# Redesigning a three-helix face against HupD

One leucine gives this site its character. It sits on a helix of the target, and five side chains of the starting binder converge on it, while charged residues stand close by on the same stretch of chain. The target is HupD, a hydrogenase expression/formation protein from Pseudomonadota; proteins of this family are proteases that help mature nickel-iron hydrogenases. The binder is a minibinder of 65 residues. Every structure and every effect on binding described here was computed, and none was measured in an experiment.

Target sequence: MRNITILGVGNILWADEGFGVRAVETLHARYVFPENVKLVDGGTQGLALLPLVEDTDVLIILDAVDFGREPGELVLVEDDDVPQCLTAKKMSLHQTSMVDVLGLARLKDTLPLHIRLIGVQPLDLENYGGSVTAPVRAQIDAAIAEAISYLSRFGVVPRLRTTRDAAASLGPDSVALENYEAGSFA

Starting binder sequence: MREELRRALRRLKEKVKNDPSKEKARKALEKVERYIDEGLAEEFERKYGIGPGAALYLYERVLSN

In silico complex, binder last:
């Protein structure tokens, strides 16, 4: 059985940088996955993610990445193209730790056999205290659908969660999207 | 620069030398050593996305807890 990780990365405190974390939180809230699938709020953990990546056979990364496209546009990248894409993009500077983790894993021959980047083109990465922008937020459902579609290649079909008490949140409740946005608006 | 890289490389090799759980780390360091010895830093960076000096620096941080 393959170890599968769905990893959301980025800083929820900086507008669209929160996209990846919010997408994986939404996946976790809506679906029940088999035991071989881990959903991870990677936040800005950087090099601490290396053991997780090394223990993963199939890695799905959810992230806001500047592809030079329209805000909210999803861009799907696979396998060897993922490290290349992250290294080449201007946003690589704020995503440097993920490039480092993937490079170290490749050097150690522990890079996941299958990697999928589900990236969204951000509108705003610089509004400290802001939440995900409307065009990016509108794409969370589409990003989730792409993640679930990719999982089907590996025989994984998650089931819809039947209770909102999916209370085992991936992060503190005070920063869950709806609580964060309620606190940010006057 | 090359002398500093070789010092870092020796230090890291000692950390993983006799630890069976670190076989992949040892093999990774042998790759870095080969690229440094052959003067192939640009090829290393093209393949791994980071330079050999950066790889040793970051790897030392990972191994140091």

The leucine is target L107. In the starting model, A28, K31 and V32 on the binder's helix 2 and F44 and Y48 on its helix 3 all contacted it. K31 also formed a salt bridge with target D109. The binder's helix 4 covered a second patch, where L58 met target L47 and D100, V62 met target L50, and Y59 lay against target K108. Between helices 3 and 4, I50 reached target D100 and L104 from a loop. Each candidate below was built on the running best, which at the outset was this starting design.

## 1. Candidate V62→L

The likely effect of V62→L, on helix 4 of the binder, was that binding got neither stronger nor weaker, and the running best was kept. V62 had touched target L50. The modelled L62 touched target L47, L50 and L104, and the binder's Y59 also gained contact with L104. Both side chains are aliphatic and suit a leucine-rich patch, which may be why the exchange was neutral, although the wider contact brought no predicted gain.

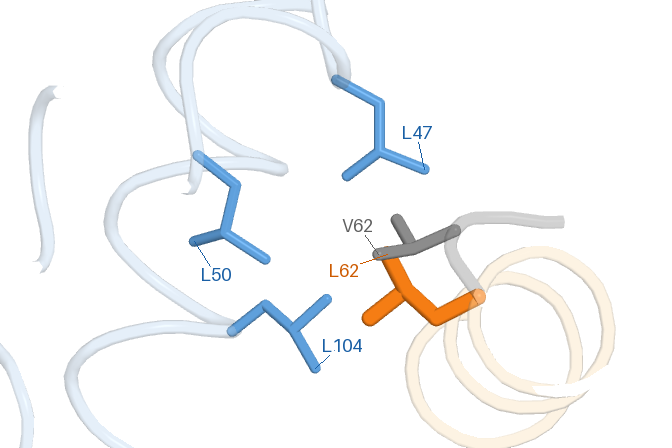
Close-up of V62→L, with the old side chain in gray, the new one in orange and target residues L47, L50 and L104 in blue. These views use one predicted model apiece and draw its polar contacts as dashes; the description keeps to bonds found in a majority of the models.

## 2. Candidate L58→K

After L58→K, the predicted affinity for the target was far lower, and the edit was dropped. L58, on helix 4, had rested against target L47 and D100. With lysine there, the model no longer placed the binder with confidence, so no new contacts can be read. Lysine's positive charge could in principle have suited D100, but it probably fitted poorly beside the nonpolar L47.

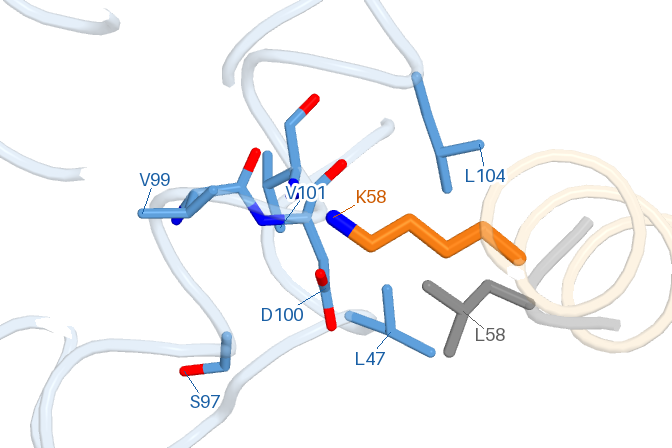
Close-up of L58→K, laid onto the earlier design's pose, with target residues L47, S97, V99, D100, V101 and L104.

## 3. Candidate K47→E

K47→E on the binder: predicted binding flat vs. the running best, which stayed unchanged. Residue 47, near the end of helix 3, hydrogen-bonded to target R106 through its own backbone, and that bond survived the edit. The glutamate side chain added a salt bridge with R106, as expected for opposite charges. Elsewhere, the side chain of the binder's Y59 gained a hydrogen bond to the backbone of target L104. The contacts do not explain why these additions went unrewarded.

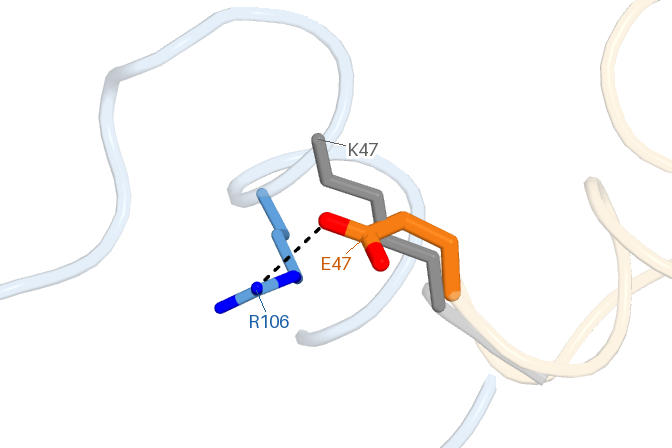
Close-up of K47→E, with target residue R106.

## 4. Candidate P52→I

For binding to the target, P52→I was predicted to be beneficial, and the edit was carried forward into a new running best. Position 52 lies at the start of helix 4. Neither the proline nor the isoleucine held a steady contact with the target, so the interface offers no explanation. The benefit may arise within the binder itself, but the model does not show how.

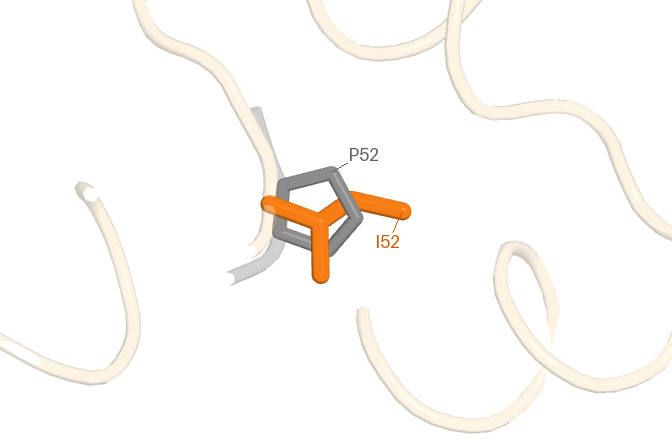
Close-up of P52→I, where no target residue is close enough to be drawn.

## 5. Candidate F44→Y

The likely effect of F44→Y was that binding got much weaker, and the running best stood. F44, on helix 3, had pressed its ring against target L107. Tyrosine keeps the aromatic ring and adds a hydroxyl group, yet the binder could no longer be placed reliably. The likeliest reason is that the added polarity is unwelcome beside a leucine.

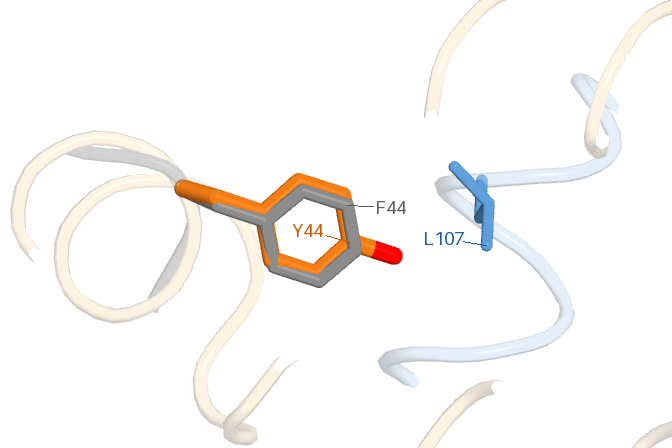
Close-up of F44→Y, laid onto the earlier design's pose, with target residue L107.

## 6. Candidate A54→R

After A54→R, the predicted affinity for the target was higher, and the arginine was carried forward. A54, on helix 4, had made no steady contact with the target. R54 lay against target D100 and formed a salt bridge with it, while the binder's L58 lost its contact with target L47. The gain may come simply from a side chain long enough to reach the target, where alanine was too short. This edit alone cannot show whether the charge mattered as well.

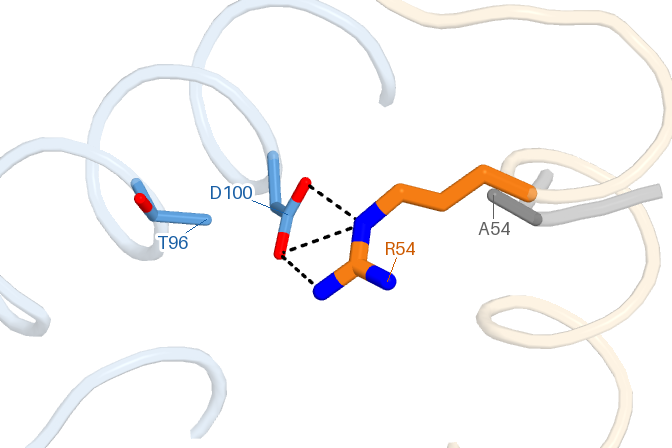
Close-up of A54→R, with target residues T96 and D100.

## 7. Candidate G49→H with V62→L

G49→H and V62→L on the binder: predicted binding up vs. the running best, and both edits were carried forward. G49, in the loop before helix 4, had come only marginally near target T87 and V99; H49 instead made firm contact with target P83 and Q84. At position 62, valine and leucine alike touched target L47 and L50. Around them, the side chain of the binder's R54 gained a hydrogen bond to the backbone of target Q95, L58 regained target L47, and I50 lost target V99. Histidine offers more surface than glycine, which may have helped. V62→L had been neutral alone in the starting design, but the background had since changed, so the gain belongs to the pair.

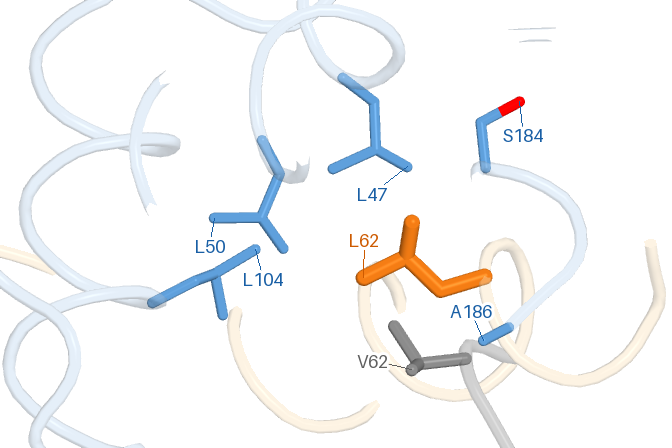
Close-up of V62→L from this paired candidate, with target residues L47, L50, L104, S184 and A186.

## 8. Candidate Y48→E

For binding to the target, Y48→E was predicted to be severely harmful, and it was not kept. Y48, at the end of helix 3, had lain across target R106 and L107. Glutamate might have paired with the positive R106, but no reliable placement of the binder emerged. Exchanging an aromatic ring for a negative charge probably sacrificed the nonpolar contact with L107.

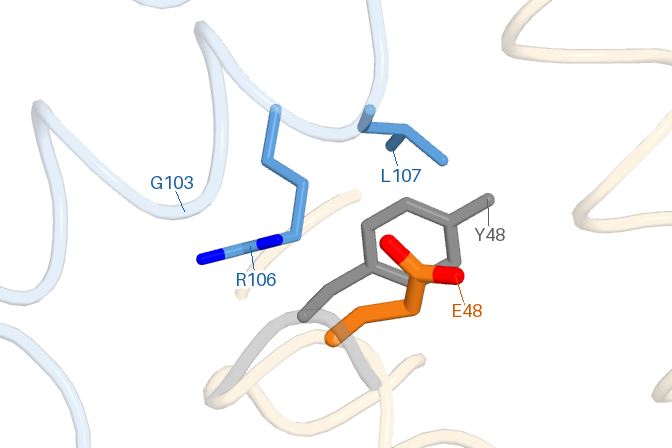
Close-up of Y48→E, with target residues G103, R106 and L107.

## 9. Candidate A28→M with Y48→W

The likely effect of A28→M and Y48→W together was that binding got much weaker, and neither edit was kept. On paper both sites held: M28 on helix 2 still touched target L107 and K108, and W48 still touched target R106 and L107. The damage appeared next to them. The binder's K31 lost its contact with L107 and its salt bridge with target D109, and R54 lost its hydrogen bond to Q95, while K24 gained one to the backbone of D109. Both new side chains are larger, and crowding around L107 is a plausible cause, but the pair cannot show which edit was responsible.

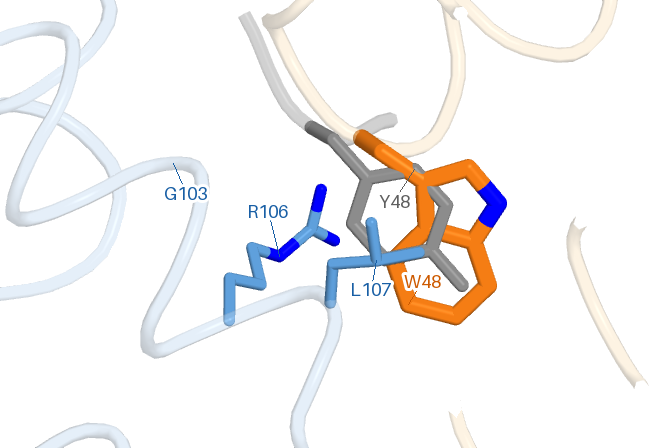
Close-up of Y48→W from this paired candidate, with target residues G103, R106 and L107.

## 10. Candidate A25→L

After A25→L, the predicted affinity for the target was higher, and the leucine joined the running best. Position 25, on helix 2, sat at the margin of the interface, with only slight contact to target K108 before and after the edit. The contacts therefore do not account for the improvement.

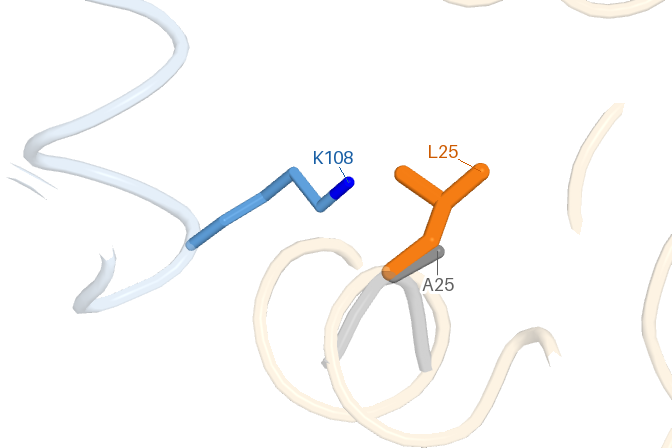
Close-up of A25→L, with target residue K108.

## 11. Candidate R54→L

R54→L on the binder: predicted binding flat vs. the running best, so the arginine stayed. The edit removed the salt bridge with target D100, leaving L54 only in slight contact with target K90 and D100. The binder's L58 lost D100 too, while the backbone of K47 gained a hydrogen bond to target R106. Losing the charge pair carried no predicted cost, perhaps because it was exposed to water and contributed little.

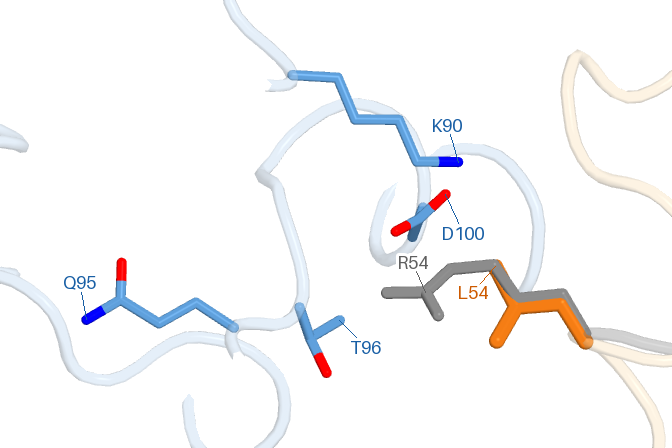
Close-up of R54→L, with target residues K90, Q95, T96 and D100.

## 12. Candidate L62→V

For binding to the target, L62→V was predicted to be inconsequential, and the leucine was retained. This edit restored the original residue in the improved background. Both side chains touched target L47, and both are nonpolar, which probably explains why the model did not separate them.

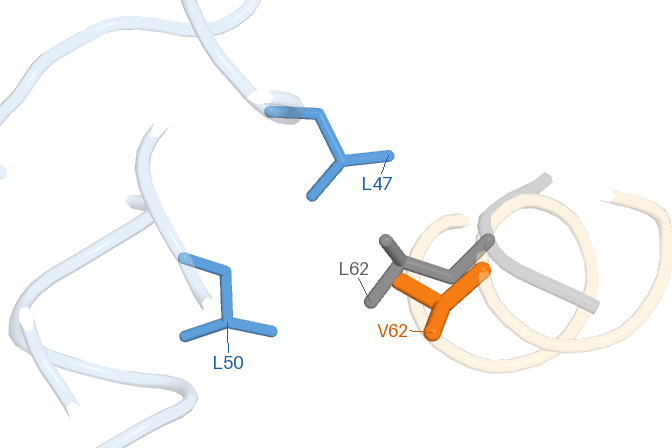
Close-up of L62→V, with target residues L47 and L50.

## 13. Candidate L62→I

The likely effect of L62→I was that binding got neither stronger nor weaker, and the running best was unchanged. I62 gave up the contact with target L47 for faint ones with target L50 and L104, and the binder's Y59 lost target L107. The aliphatic character was preserved, and that seems to have been sufficient here.

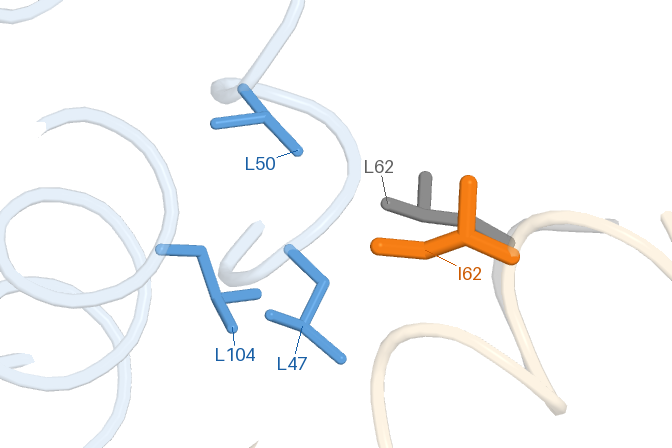
Close-up of L62→I, with target residues L47, L50 and L104.

## 14. Candidate R54→E

After R54→E, the predicted affinity for the target was the same, and the edit was not adopted. The salt bridge gave way to a negative side chain near the equally negative target D100, and the binder's I50 lost target G103. Repulsion would ordinarily be expected to cost something. That none was predicted suggests the charge at position 54 has little weight.

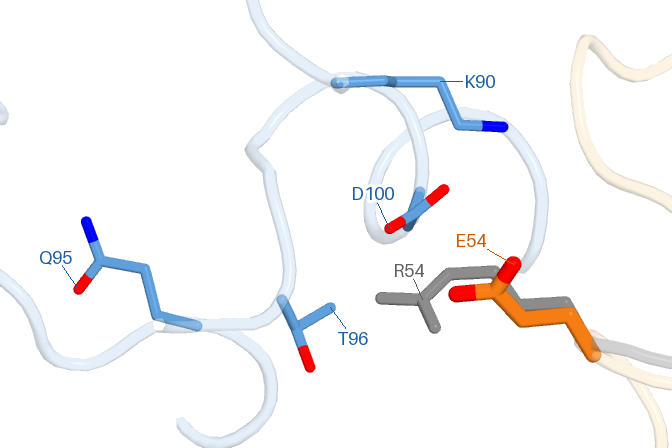
Close-up of R54→E, with target residues K90, Q95, T96 and D100.

## 15. Candidate F44→Y, in the later background

F44→Y on the binder: predicted binding far down vs. the running best, and phenylalanine stayed. This time the model did place the binder, and Y44 still touched target L107. The binder's K31 lost that leucine, while L25 gained target K108. Since the ring kept its contact, the added hydroxyl remains the likeliest source of the penalty.

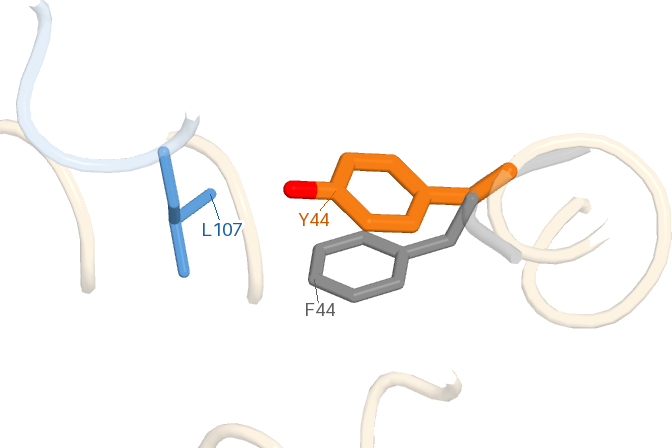
Close-up of F44→Y in the later background, with target residue L107.

## 16. Candidate A55→Q

For binding to the target, A55→Q was predicted to be severely harmful, and the alanine stayed. A55, on helix 4, had come just within reach of target L104 and L107. Glutamine is both larger and polar, and the model lost any dependable placement of the binder. Either property could be at fault between two leucines.

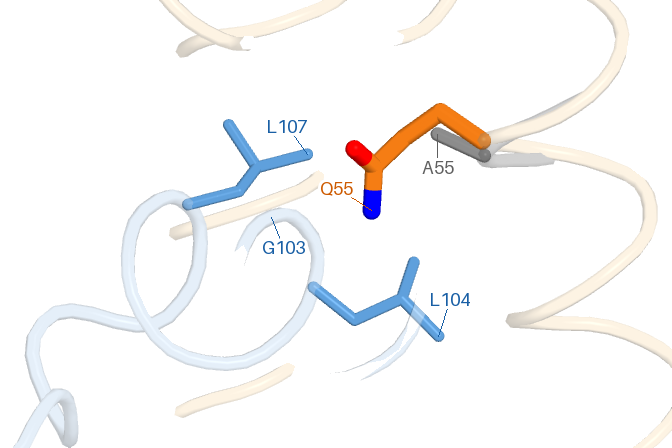
Close-up of A55→Q, laid onto the earlier design's pose, with target residues G103, L104 and L107.

## The best design

The overall best was the candidate that added A25→L. It carries A25→L, G49→H, P52→I, A54→R and V62→L, and its predicted binding is far stronger than that of the starting design.

Final binder sequence: MREELRRALRRLKEKVKNDPSKEKLRKALEKVERYIDEGLAEEFERKYHIGIGRALYLYERLLSN

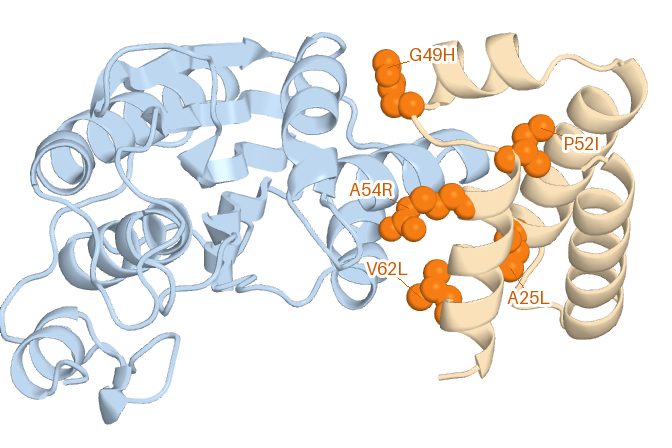
The whole final complex, with the target in pale blue, the binder in pale orange and the side chains that differ from the start as orange spheres.

## What this target wants from a binder

The predictions favor a nonpolar, partly aromatic surface over target L107. Position 44 calls for phenylalanine, since tyrosine failed in two backgrounds. Position 48 favors tyrosine over glutamate; tryptophan remains unresolved, having been tried only alongside A28→M. Position 55 favors a small alanine over glutamine. Around target L47, position 58 favors leucine over lysine, while position 62 accepts valine, leucine or isoleucine.

Charge appears less decisive at the edges. Arginine improved on alanine at position 54, yet leucine and glutamate later matched it, so the salt bridge with target D100 is not a proven requirement. Lysine and glutamate were equivalent at position 47, beside target R106. Histidine at position 49 arrived with a partner, so its share of that gain is unknown. The gains from P52→I and A25→L show that useful edits can lie where contacts are slight or absent. What to avoid, on these predictions, is polarity or charge set against the central leucines.